# Editing a helical minibinder against a tetratricopeptide repeat protein

The starting design was a 68-residue minibinder that laid two helices and their connecting loop against a mostly helical surface of its target, a tetratricopeptide repeat protein from Bacteroidota.

Target sequence: MASFERIEQIKTFLEKTPEDAFLNYALAIEYIALNKDDEAKSIFVKLIEVQPDYFATYYHLAKLYEREANDSKAIATYEAGINVTKRLGEKHALSELSAALEELTF

Starting design: MDEEEEEAIREIEEAYQKQRKAVLELADEIFRLAPFADSEAFDEAIDIILSAMSEIDRAYDEAVAQFR

The predicted pose of the binder on its target:
């Protein structure tokens, strides 16, 4: 559920831990629900920089790039997530990222 | 504020940080999988985690209020 109350709550928690993966991820999801794609994209880009193993980020960032018709960045983002999930042995996430990439490149 | 009060505040702060860290680490493990789970379950889990964070903050505020 998207709401301005949840956004403000998350921002308050982020004051103490500004780089926390979950809090930033949740904030970005709220921004997506409000059609604030640029704000969500900025958060996900930073999450990849500071926590590259937080592989949920790659799926959502790639979807944002698809939505703005930037297929080359979407493909690169899926591929980065696939590499991370292979290294971590995350078979389910790997399968889902691979399926999303196949759908895009068909 | 005397040494005993300073030590009590330090212990409350340490407990607060430990509880906060535990909740966020659990959230991190859950939400690594989030795009691969039901979106309704995902939204509900966010609410549960944020509620737990709020309770931890309120307990901290209440505990330290006796020393203000």
């Amino acid at each position: 559920m998207a709401s301005f109350e949840r956004i403000e709550q998350i921002k308050t928690f982020l004051e103490k831990t500004p780089e926390d993966a979950f809090l930033n991820y949740a904030l970005a999801i709220e921004y997506i629900a409000l059609n604030k794609d640029d704000e969500a994209k900025s958060i996900f880009v930073k999450l990849i920089e500071v926590q590259p193993d937080y592989f949920a980020t790659y799926y959502h960032l790639a979807k944002l790039y698809e939505r703005e018709a930037n297929d080359s960045k979407a493909i690169a983002t899926y591929e980065a997530g696939i590499n991370v999930t292979k290294r971590l042995g995350e078979k389910h996430a790997l399968s889902e990222l691979s399926a999303a990439l196949e759908e895009l490149t068909f | 504020m005397d040494e005993e009060e300073e030590e009590a505040i330090r212990e409350i702060e340490e407990a607060y940080q430990k509880q906060r860290k535990a909740v966020l680490e659990l959230a991190d493990e859950i939400f690594r999988l989030a795009p691969f789970a039901d979106s309704e379950a995902f939204d509900e889990a966010i609410d549960i985690i944020l509620s737990a964070m709020s309770e931890i903050d309120r307990a901290y505020d209440e505990a330290v209020a006796q020393f203000r």

Binder helix 1 ran from target K16 past F22 and Y25 to Y54 and F55. The loop set F36 against target Y59, A93 and E96. Helix 2 covered target F13 with L50 and M53, while its D43 and D47 formed salt bridges with target R6.

All structures and outcomes here were computed, and none was verified by measurement.

## P35I+D43M

P35I+D43M was a probable wash for predicted binding, so the starting design remained the current lead. In the loop, I35 settled against target A56, which proline had only grazed. In helix 2, M43 traded the salt bridge and backbone hydrogen bond with target R6 for contact with target I29. Gains and losses may have cancelled.

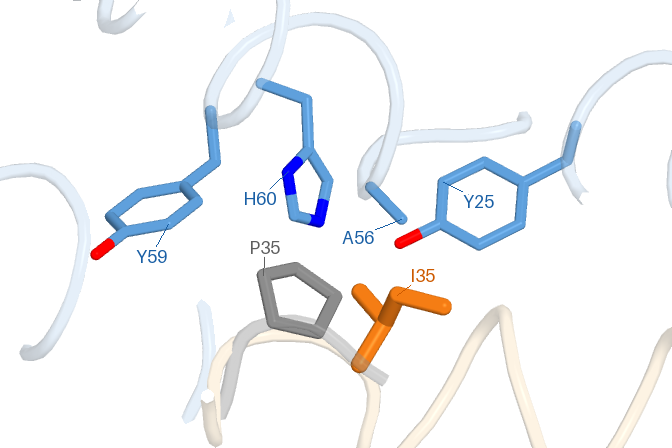
P35I is shown near target Y25, A56 and H60, with the old side chain gray, the new one orange and target residues blue. Only one of the repeated predictions is pictured each time, with dashes for its possible hydrogen bonds; a bond that most other predictions lack is treated as absent in the text.

## Y16Q+A27I+P35L

Following Y16Q+A27I+P35L, the binder was predicted to bind more weakly, and the variant was dropped. L35 reached target F55 and A56, but Q16 largely let go of target K16, and binder R20 lost its hydrogen bond to target T17. I27 added bulk against target F22 without finding another partner. No single change could be blamed.

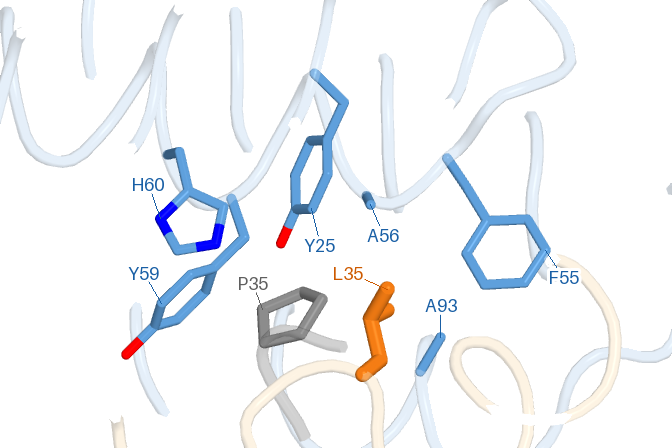
P35L is shown with target F55, A56 and Y59.

## R32A

R32A left modelled binding essentially unaffected and was not kept. Shortening this helix 1 side chain gave up target Y54 but retained target F55, suggesting that arginine's reach added little.

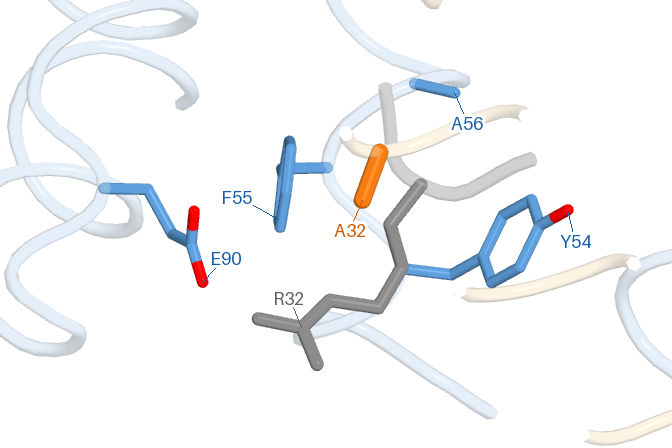
R32A is shown with target Y54, F55 and E90.

## R20E+A27L+F36I

R20E+A27L+F36I seemed to hurt predicted binding and was set aside. The loop gained contacts, with I36 adding target F55 and A56 and backbone hydrogen bonds to target H60 and E96. In helix 1, however, E20 lost arginine's hydrogen bonds to target T17 and the F13 backbone, while L27 put a larger group against target F22. The cost plausibly lay in that helix.

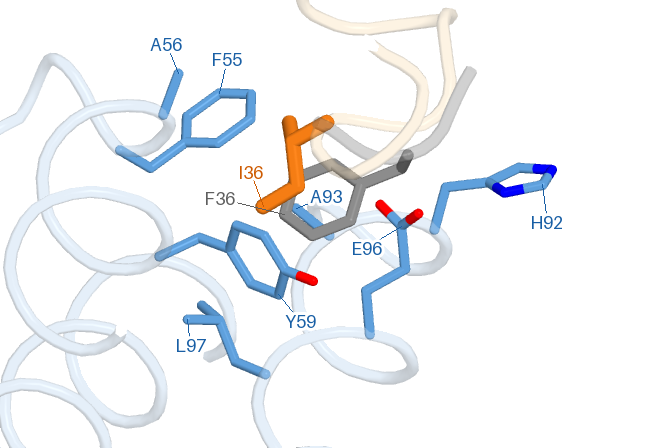
F36I is shown among target F55, A56, Y59, A93 and E96.

## F36I+A45L+I46L

With F36I+A45L+I46L, the binder was expected to bind more strongly, and this variant became the current lead. I36 again added target F55 and A56, binder A37 met target Y59, and both loop residues made backbone hydrogen bonds to target E96. The smaller, branched side chain may have let the loop seat closer.

In helix 2, L45 reached target F22, where alanine had made no lasting contact. L46 added target F22 and A26, and binder F42 also joined in around that ring. Burying an aromatic group in hydrocarbon is generally favorable, though the changes shared the credit.

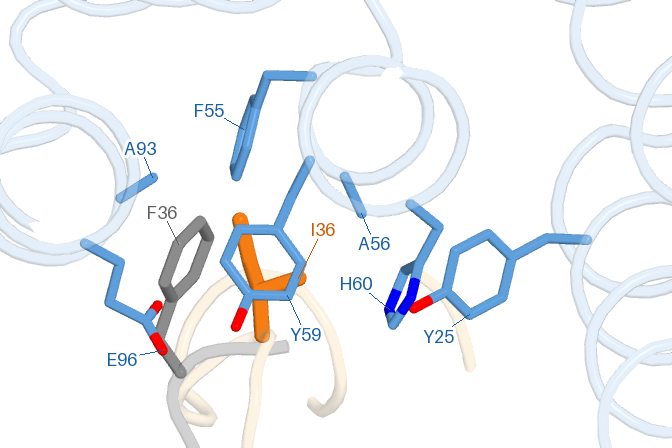
F36I is shown with target F55, A56, Y59 and E96.

## L24A+D57E

L24A+D57E was a large impairment to predicted binding and was discarded. L24 in helix 1 had rested on target D20 and L23, and alanine reached neither. Nearby, binder Y16 lost target K16, and binder R20 lost its bond to the target F13 backbone. Since E57 gained a salt bridge with target K16, the missing leucine was the likelier cause, though it was not tested alone.

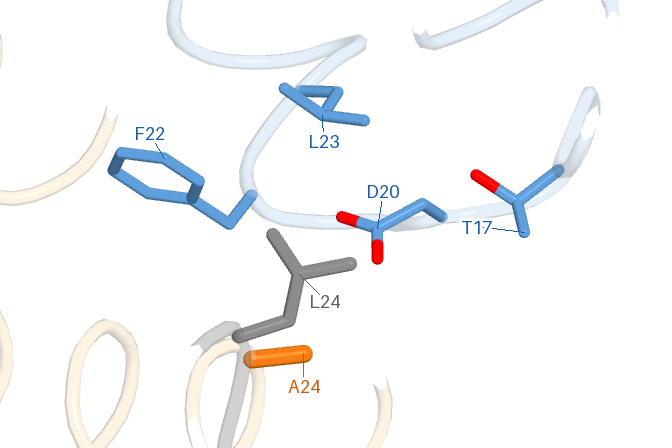
L24A is shown with target D20, F22 and L23.

## A27T+D28L

Following A27T+D28L, computed binding was weaker, so the current lead stood. L28 removed a negative charge near target D20, yet only brushed target Y54. T27 stayed against target F22, while binder L45 lost that ring and binder L24 lost target L23. Position 27 may have had little room beyond alanine, although its larger replacements always came with other changes.

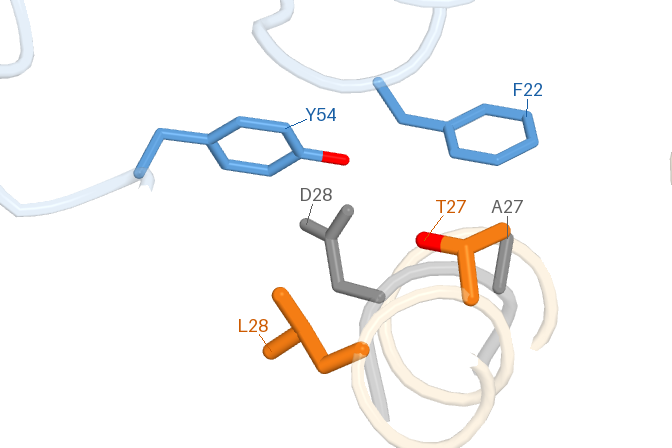
A27T and D28L are shown with target F22 and Y54.

## I49T

I49T enhanced predicted binding and was carried forward. Threonine in helix 2 touched target F22, as isoleucine had. Elsewhere, binder D28 gained target Y54 and binder M53 lost target L23. A smaller residue might have eased crowding around the ring, but the contacts did not clearly explain the gain.

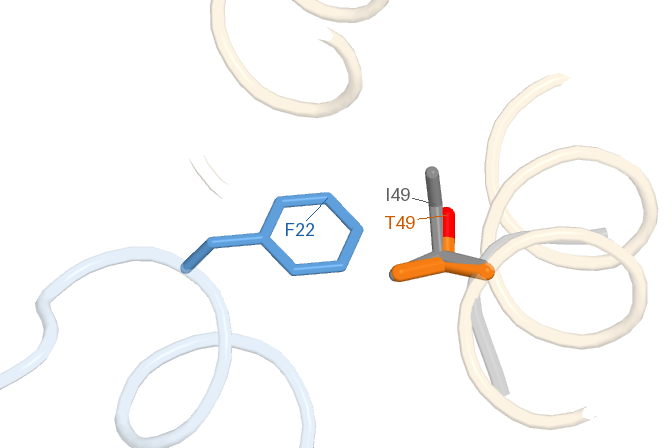
I49T is shown beside target F22.

## R20K+I36L+L45G

R20K+I36L+L45G seemed to hurt modelled binding badly and was rejected. G45 gave up target F22, and glycine also tends to destabilize helices. K20 lost the hydrogen bond to the target F13 backbone and placed its positive charge near target K16. L36 kept most loop contacts but missed target F55. Any of these could have contributed.

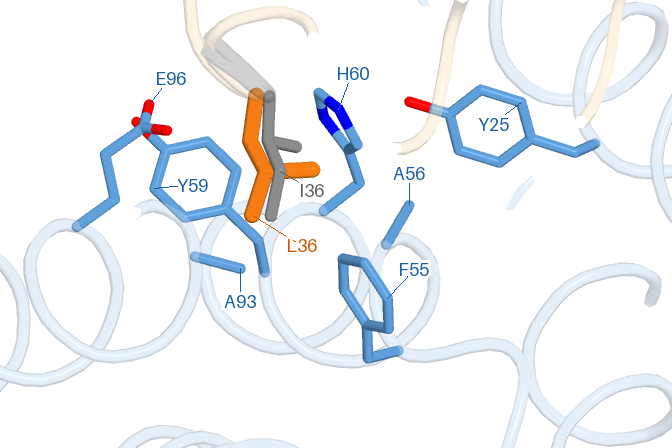
I36L is shown with target F55, A56, Y59 and E96.

## Y16E

Edited by Y16E, the binder was expected to bind about as strongly, and the change was not adopted. A salt bridge to target K16 replaced tyrosine's packing and hydrogen bond there, while binder R20 lost its bond to the target F13 backbone. It looked like an even trade.

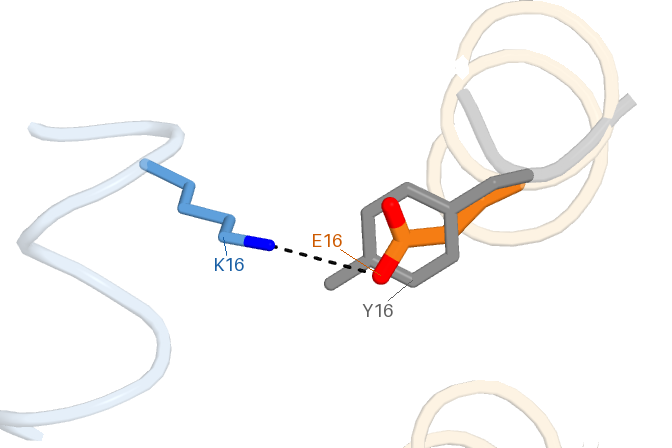
Y16E is shown beside target K16.

## R20L+D47S

R20L+D47S was a probable improvement in predicted binding and became the current lead. L20 kept contact with target K16 but gave up the hydrogen bond to target F13. S47 lost the salt bridge to target R6, and binder D57 came against target F13. Placing uncharged hydrocarbon beside the target's lysine may have outweighed the lost polar contacts, but neither change was isolated.

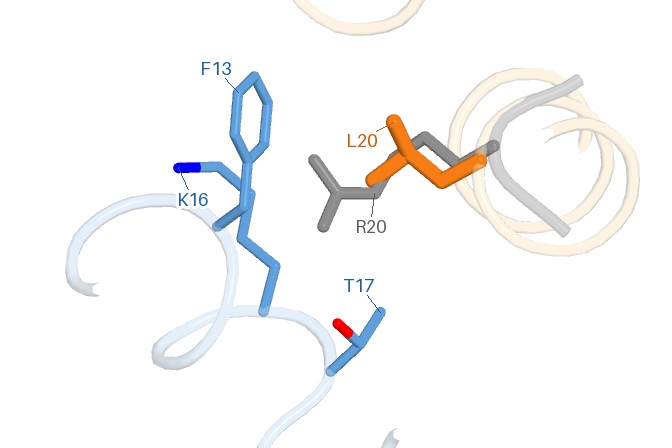
R20L is shown with target F13, K16 and T17.

## F31H

Following F31H, modelled binding was much as before, so phenylalanine stayed in helix 1. Histidine lay against target Y25 and Y54 and hydrogen-bonded to both, but lost target A56, while binder D28 lost target Y54. The new bonds apparently only offset the reduced packing.

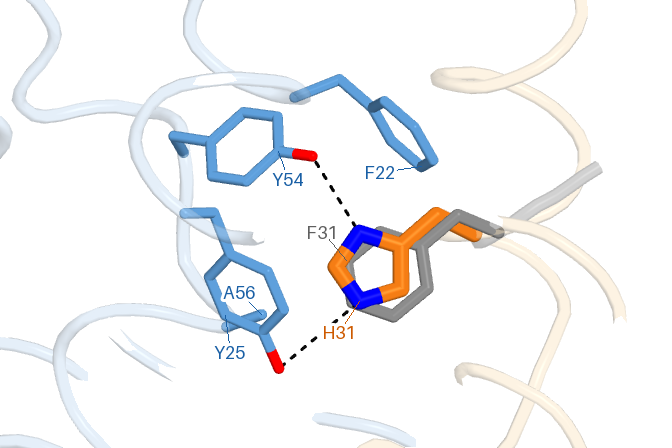
F31H is shown among target Y25, Y54 and A56.

## D2S+S54A

D2S+S54A left predicted binding about the same and was not retained. Binder position 2 made no lasting target contact in either form. A54 in helix 2 lost serine's hydrogen bond to target Q9, apparently at little cost.

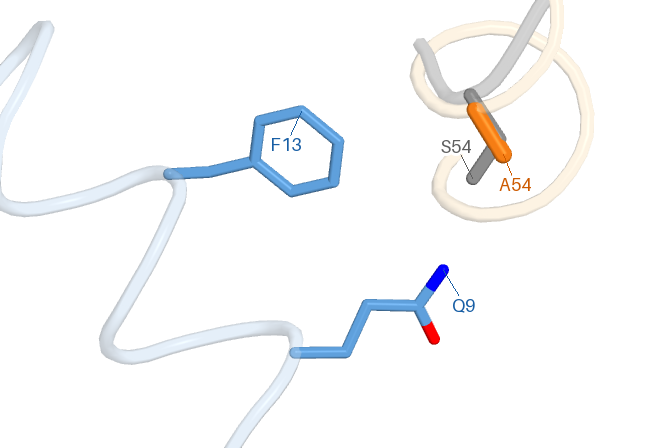
S54A is shown with target Q9 and F13.

## A37G

A37G seemed neutral for computed binding, and alanine stayed. Glycine lost contact with target Y59 but preserved the loop's backbone hydrogen bond to target E96, which needs no binder side chain.

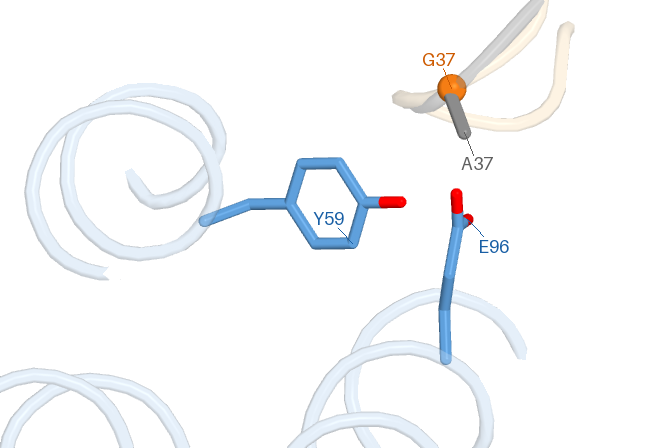
A37G is shown with target Y59 and E96.

## F31Y+L46Q

With F31Y+L46Q, the binder was predicted to bind far less strongly, and the variant was dropped. Y31 kept phenylalanine's partners and added a hydrogen bond to target Y25. Q46 hydrogen-bonded to target E30 but left target F22, and binder L50 lost target F13. A polar amide in a hydrophobic cluster was the likelier problem, although the tyrosine hydroxyl could also have been costly.

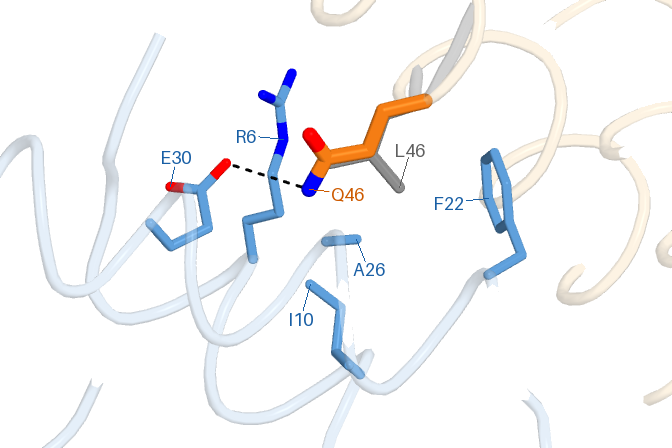
L46Q is shown with target R6, F22, A26 and E30.

## L20M

L20M was a probable wash in predicted binding, so leucine remained. Methionine shifted from target K16 to F13, and that lysine gained polar contacts with binder Y16 and D57. Either hydrophobic side chain seemed acceptable.

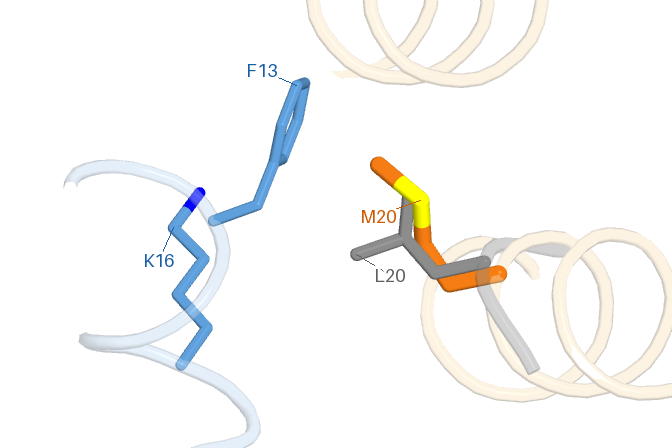
L20M is shown with target F13 and K16.

## M53L+D57S

Following M53L+D57S, expected binding was about as strong as before, and neither change was kept. L53 covered target F13 as methionine had, while S57 only skimmed it, suggesting that aspartate's contact was dispensable.

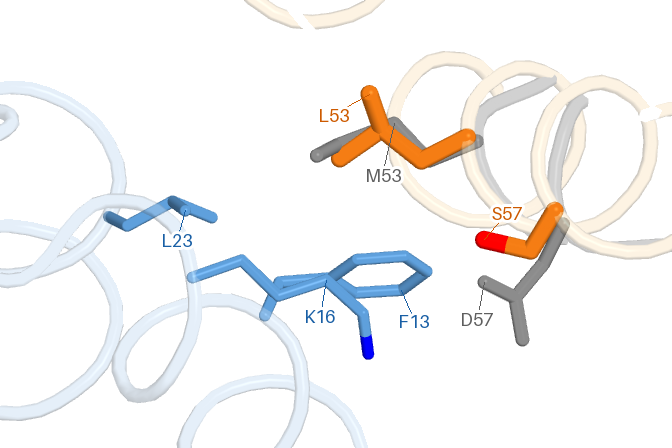
M53L and D57S are shown with target F13, K16 and L23.

## S54A

S54A alone left modelled binding essentially unaffected, and the current lead stood. Alanine again lost the hydrogen bond to target Q9, a bond that may have offered little over bonding to water.

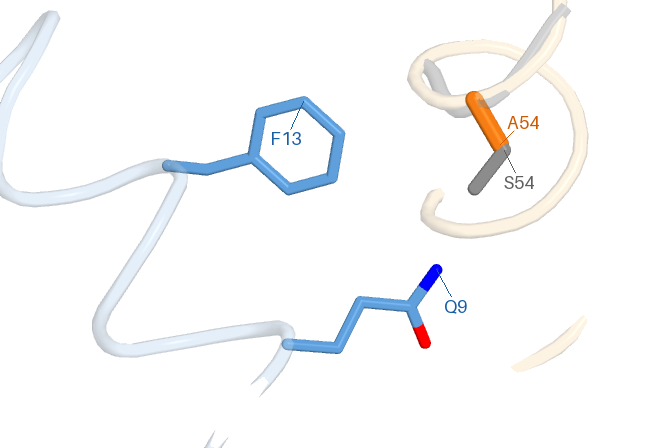
S54A is shown beside target Q9 and F13.

## D2S+F31H

D2S+F31H seemed neutral for predicted binding and was not carried forward. S2 stayed off the interface, and H31 again hydrogen-bonded to target Y25 and Y54, this time exchanging target A56 for F22. A salt bridge appeared between binder R32 and target E90, with no net benefit evident.

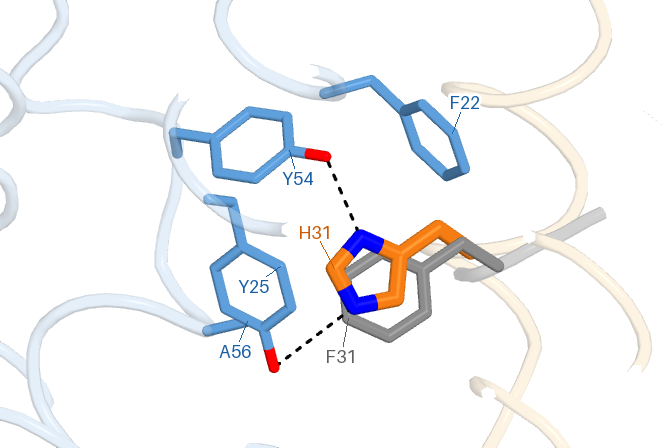
F31H is shown with target F22, Y25, Y54 and A56.

## The final design: R20L+F36I+A45L+I46L+D47S+I49T

The best design came from the R20L+D47S variant. Its predicted binding was far better than that of the start, and its interface was modelled with confidence.

Final sequence: MDEEEEEAIREIEEAYQKQLKAVLELADEIFRLAPIADSEAFDELLSITLSAMSEIDRAYDEAVAQFR

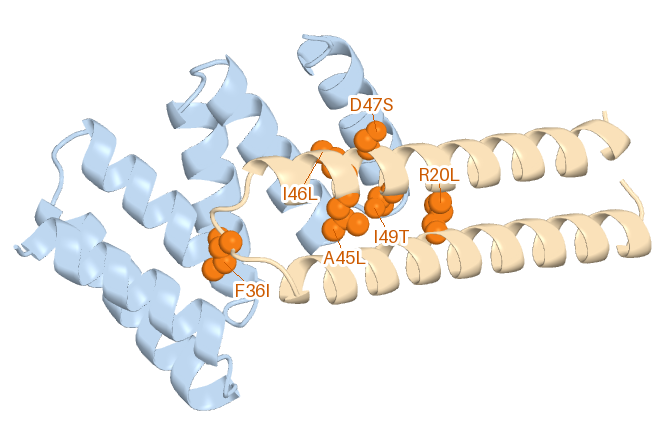
The whole final complex is shown with the target pale blue, the binder pale orange and side chains that differ from the start as orange spheres.

## What this target wants from a binder

The predictions favored a snug, largely hydrophobic enclosure of target F22, built from binder F42, L45 and L46 and the smaller A27 and T49. Only I49T earned its place as a single change. In the loop, they favored I36 against target F55, A56, Y59 and A93, with backbone hydrogen bonds to target E96.

Along helix 1, the preferred design had an uncharged, hydrophobic residue at 20, leucine at 24 against target D20 and L23, and a ring at 31 against target Y25 and Y54, where phenylalanine and histidine served alike. In helix 2, L50, which was never varied, and methionine or leucine at 53 covered target F13.

The predictions disfavored variants that enlarged binder A27, shortened L24, or put glycine at 45 or glutamine at 46, though each warning came from combined changes. Variants that removed polar contacts at binder 43, 47 or 54 fared no worse, and new hydrogen bonds or salt bridges did not rescue those that lost central hydrophobic packing.